The target is a YceI family protein from Methylovorus. Its site is a largely helical surface bordered by loops and a strand, where nonpolar side chains lie among charged ones.

Target sequence: MSVVHSRLNAAFLPLALLSLAAFSVPAHADWVLNPQASDLSFVSIKKNSIAEIHHFKELSGSISDAGAFSLSIKLASVDTGIAVRDERMRNMLFDTAMFPSASVSGKTPANDYSSLPAGTSRIESLKFTLDLHGKNVELNSKVRVTSLSNNKLLISTIQPVIVDAANFELVAGIEKLREVAQLPAISTAVPVTLNLVFDRQ

The binder is a nanobody, which starts as: QVQLVESGGGLVQPGGSLRLSCAASGRYFRYYGMNWVRQPPGKGLEWVSGIDFNGSTTTYADSVEGRFTIIRDNDKKMVYLQMTSLKTEDTAVYYCARTNGENDRPDYEGQGTQVTVSS

Structures and outcomes here are computed rather than measured, with every verdict on binding resting on a predicted interface. Numbering runs sequentially along each chain and follows no antibody scheme.

In the starting design, the first baseline, the nanobody's first binding loop presents Tyr28, Tyr31 and Tyr32 to the target's helices. Its second loop supplies Phe53, and its third reaches the target through Asn100, Glu102 and Asp107.

What happens in the opening round, with Y28N/N100M? The pair is expected to hurt binding badly. In the baseline, binder Tyr28 rests against target Met92 and Val180, while binder Asn100 forms backbone-mediated hydrogen bonds with target Arg88 and Ala181. The variant has no reliable placement, so its contacts are unknown. Asparagine offers less nonpolar surface than tyrosine and methionine lacks asparagine's amide, so either could be responsible.

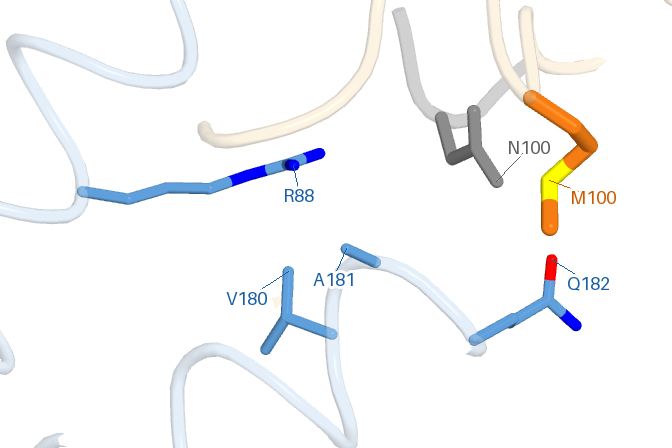
N100M is overlaid on the earlier pose near target Arg88, Val180 and Ala181, with the old side chain gray, the new one orange and target residues blue. Dashes in these pictures mark polar contacts in a single prediction; only those that persist from model to model count as bonds in the text.

How does Y28F/F53Y fare, taking a hydroxyl from one ring and adding one to another? It is predicted to hurt. Binder Phe53 ordinarily covers target Ala83, Val84 and Glu87, but where the altered rings would sit is uncertain. Both positions stay aromatic, and the old contacts do not explain the setback.

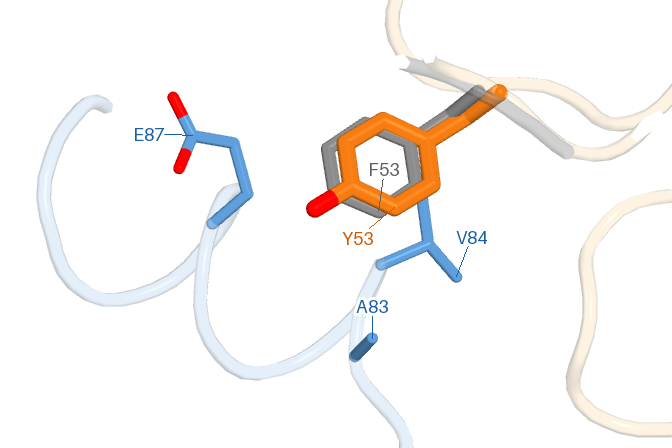
F53Y is shown beside target Ala83, Val84 and Glu87.

And if the substitutions are Y32F/F53L? The prediction is that they hurt severely. Binder Tyr32 lies against target Val180 and hydrogen bonds to its backbone. Phenylalanine has no hydroxyl for such a bond, and leucine at binder position 53 replaces a flat ring with a smaller, branched group. Either loss might explain why no dependable pose emerges.

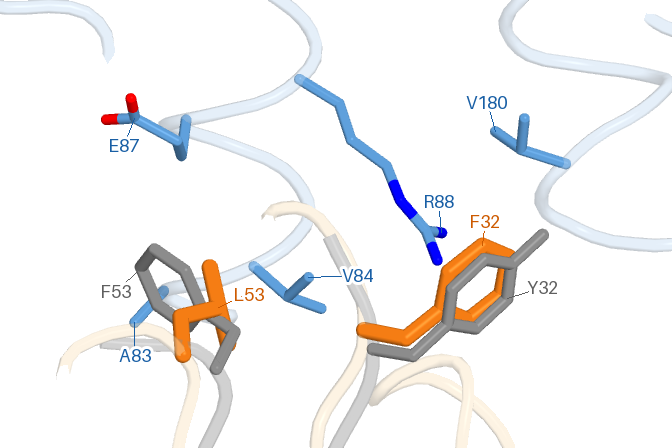
Y32F/F53L appears with target Ala83, Val84, Glu87 and Val180.

What comes of changing neighboring tyrosines with Y31L/Y32W? Modelled binding is hurt greatly. Binder Tyr31 spreads across target Glu87, Arg88, Asn91 and Met92, with a hydrogen bond to Asn91 and a backbone hydrogen bond to Arg88. The variant cannot be placed with confidence. Leucine probably cannot match that coverage, and tryptophan may be too bulky beside target Val180.

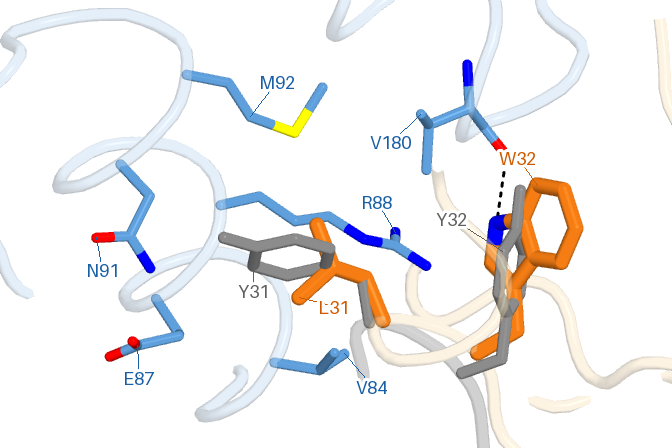
Y31L/Y32W is drawn among target Glu87, Arg88, Asn91, Met92 and Val180.

Where does F53Y/G101I lead? This round is expected to help, and it becomes the baseline. Binder Tyr53 keeps the target partners that phenylalanine had. Binder Gly101 only grazed target Ile82 and Val84, whereas Ile101 packs against target Ile82 and Arg85. That added nonpolar contact is a plausible source of the gain, though neither substitution is tested alone.

Nearby contacts shift too. Binder Asn100 loses its hydrogen bonds to the target, and binder Glu102 gives up a salt bridge to target Arg85, keeps one to Lys46, and settles against Lys46 and Leu183. A design can thus improve overall while shedding polar contacts.

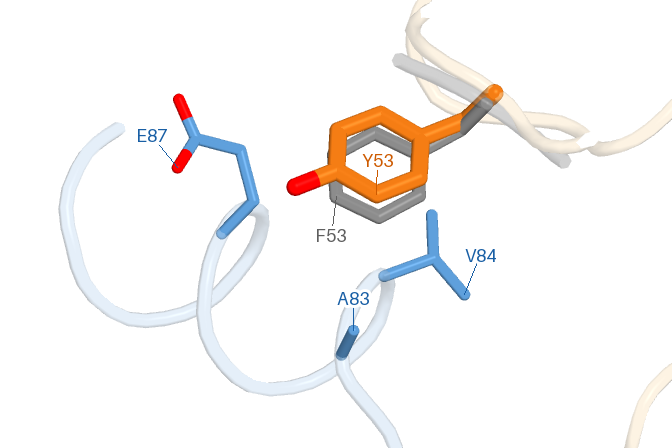
Target Ala83, Val84 and Glu87 surround the F53Y substitution.

What does Y28F/N100S do to this baseline? It hurts predicted binding sharply, leaving no trustworthy pose. Binder Asn100 now merely brushes target Gln182, and phenylalanine could in principle preserve the contact with target Met92 and Val180, so the contacts give no clear reason. One possibility is that the asparagine helps shape its own loop.

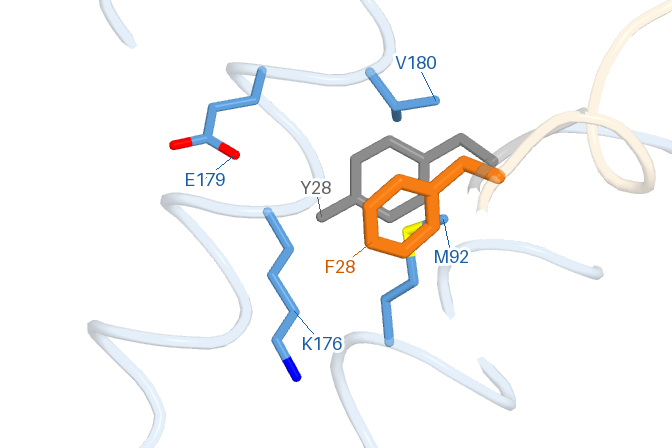
Y28F is superimposed on the earlier pose by target Met92, Glu179 and Val180.

Suppose the round is Y32I/E102Y instead? These substitutions are expected to hurt a great deal. Tyrosine removes the negative charge that binder Glu102 pairs with target Lys46, and isoleucine removes the ring and hydroxyl that binder Tyr32 offers target Val180. Both are plausible costs, although the new arrangement is too uncertain to read.

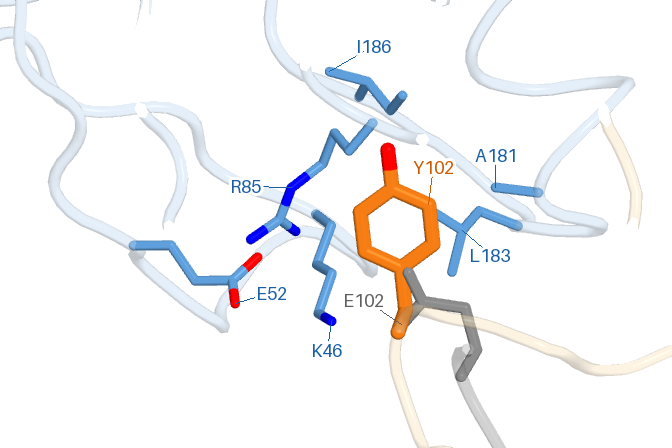
E102Y is seen with target Lys46, Arg85 and Leu183.

How about Y28F/E102D? The combination is predicted to hurt. Binder Phe28 still meets target Met92 and Val180, and also touches Glu179. Binder Asp102 retains the salt bridge to target Lys46 and the contact with Leu183, but it no longer packs against the lysine and sits near the like charge of target Glu52. Shorter reach and repulsion may therefore contribute, though the missing hydroxyl at binder position 28 could matter too.

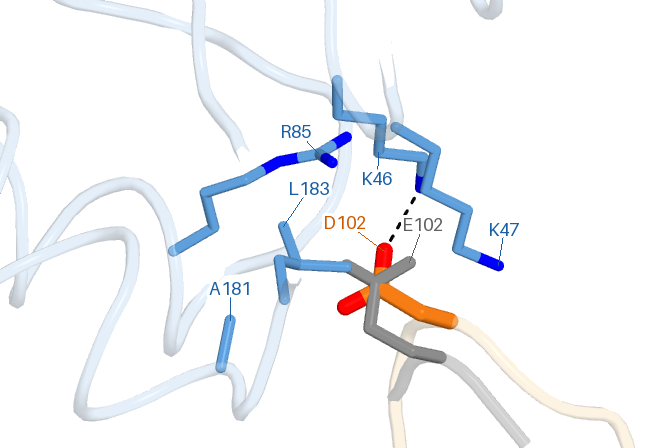
E102D is pictured near target Lys46, Arg85 and Leu183.

What follows from N100G/I101G? Placing these glycines in the third loop hurts computed binding heavily, and the pose becomes unclear. The side chain that binder Ile101 sets against target Ile82 and Arg85 is gone. Since the starting design also has Gly101 and does adopt a pose, extra flexibility from consecutive glycines may be part of the cost.

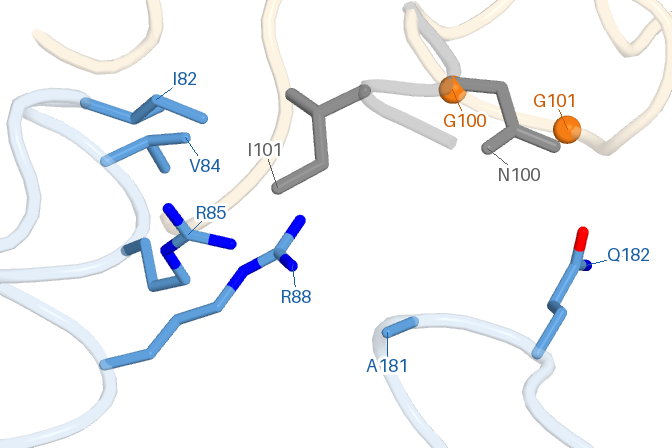
N100G/I101G is laid over the earlier pose with target Ile82, Val84, Arg85 and Gln182.

Which way does Y53L/E102D move the design? It is expected to hurt considerably. The binder loses its ring over target Ala83, Val84 and Glu87, and its acid facing target Lys46 is shortened. No convincing complex results. Asp102 was compatible with a pose in an earlier round, which casts suspicion on the binder's new leucine without isolating it.

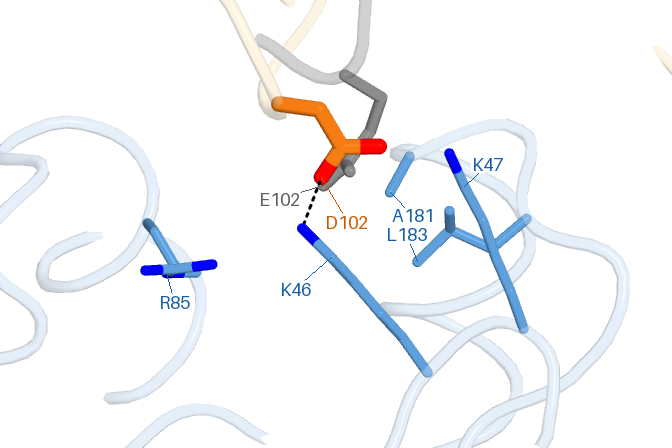
Target Lys46, Ala181 and Leu183 frame the E102D substitution.

What is the effect of Y28I/Y31W? By prediction, it hurts badly. Isoleucine may fall short of target Met92 and Val180, which binder Tyr28 reaches, while tryptophan may upset the fit of binder Tyr31 along the helix and its hydrogen bond to target Asn91. Without a settled pose, both remain inferences.

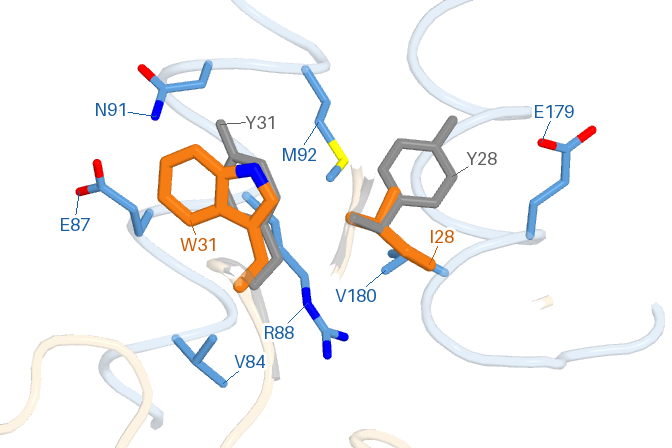
Y28I/Y31W is mapped onto the earlier pose beside target Arg88, Asn91, Met92 and Val180.

How does the nanobody take Y32P/N100P? The prolines are expected to hurt severely, and its position on the target is unresolved. Binder Tyr32 loses the side chain that engages target Val180. Proline also restricts the backbone and lacks an amide hydrogen, so either loop could be distorted.

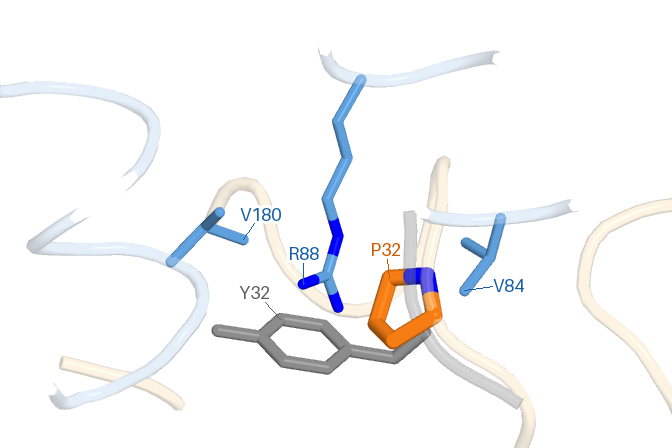
Y32P is set on the earlier pose near target Val84, Arg88 and Val180.

And what of G33D/P106L? This pair is expected to help greatly and is carried forward as the baseline. Neither original residue has a steady contact with the target. Afterward, binder Asp33 only skims target Val84, and binder Leu106 still makes no lasting contact, so their direct contacts do not explain the gain. The substitutions may favor loop shapes that present other residues well, but neither can be credited separately.

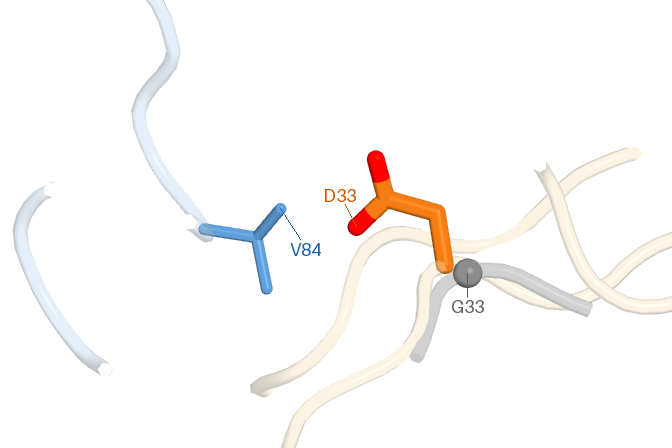
G33D is shown next to target Val84.

What does a round of Y28I/E102R bring? Predicted binding is hurt substantially, with no credible pose. In the current baseline, binder Tyr28 contacts target Met92, Glu179 and Val180 and hydrogen bonds to Glu179, which an isoleucine side chain cannot do. Arginine reverses the charge of binder Glu102, probably replacing attraction to target Lys46 with repulsion.

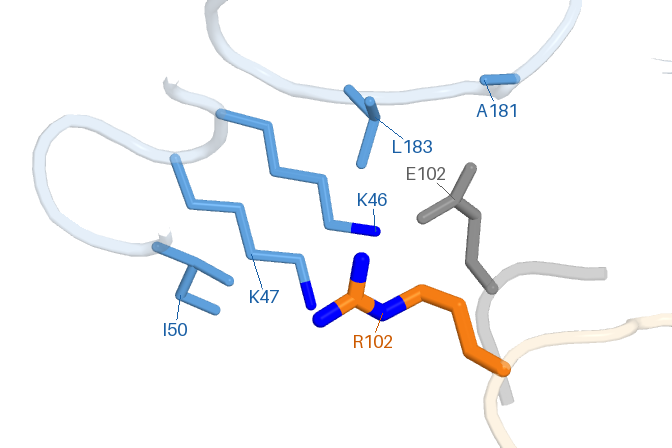
E102R is overlaid on the earlier pose with target Lys46, Lys47 and Leu183.

How does Y31M/Y53L compare? It is expected to hurt by a wide margin. Binder Tyr31 and Tyr53 together cover a helical stretch of the target between Ala83 and Met92. Methionine and leucine are nonpolar, yet the variant finds no reliable fit, suggesting that ring shape or hydrogen bonding matters at one or both positions.

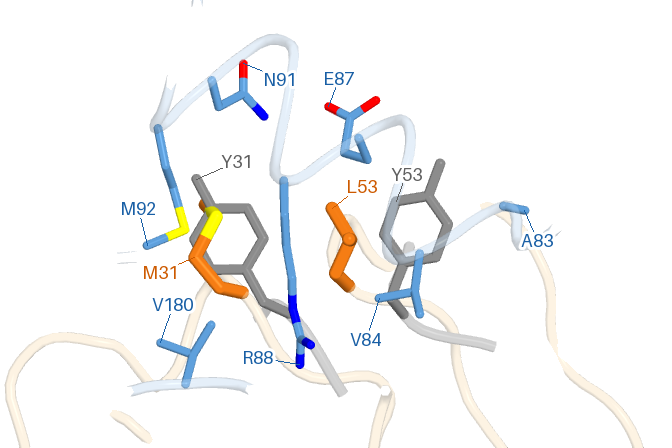
Y31M/Y53L appears with target Ala83, Val84, Glu87, Arg88, Asn91 and Met92.

The best design overall carries G33D/F53Y/G101I/P106L. It is predicted to bind far better than the start, and its interface is modelled with confidence.

Final sequence: QVQLVESGGGLVQPGGSLRLSCAASGRYFRYYDMNWVRQPPGKGLEWVSGIDYNGSTTTYADSVEGRFTIIRDNDKKMVYLQMTSLKTEDTAVYYCARTNIENDRLDYEGQGTQVTVSS

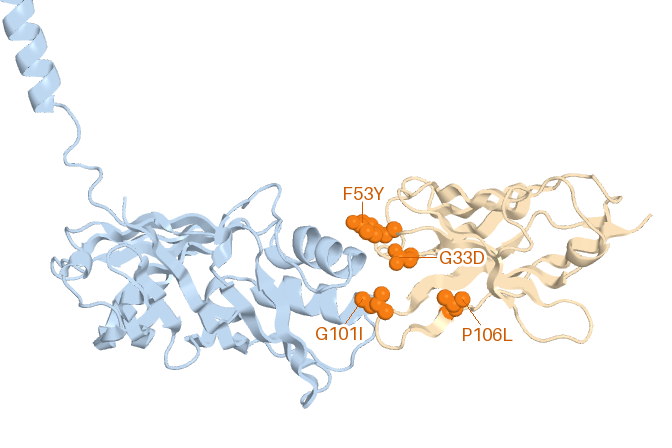
The whole final complex has the target in pale blue, the binder in pale orange and the side chains that differ from the start as orange spheres.

Against this target, the predictions favor aromatic side chains along the helices. Binder Tyr28 covers target Met92 and Val180 and hydrogen bonds to Glu179, which also forms a salt bridge with binder Arg27. Binder Tyr31 combines broad packing with a hydrogen bond to target Asn91, and binder Tyr32 engages the backbone of target Val180. At binder position 53, either phenylalanine or tyrosine can cover target Ala83, Val84 and Glu87.

In the third loop, the favored design sets nonpolar Ile101 against target Ile82, Val84 and Arg85, and the long acidic side chain of binder Glu102 against target Lys46. The predictions also favor binder Asp33 and Leu106 together, and keeping binder Asn100, despite their scant contact with the target.

They disfavor designs that swap the interface rings for aliphatic side chains or tryptophan, that shorten, remove or reverse the acid at binder position 102, or that put glycine or proline at binder position 100. Because every round pairs its substitutions, these preferences for individual positions remain inferences.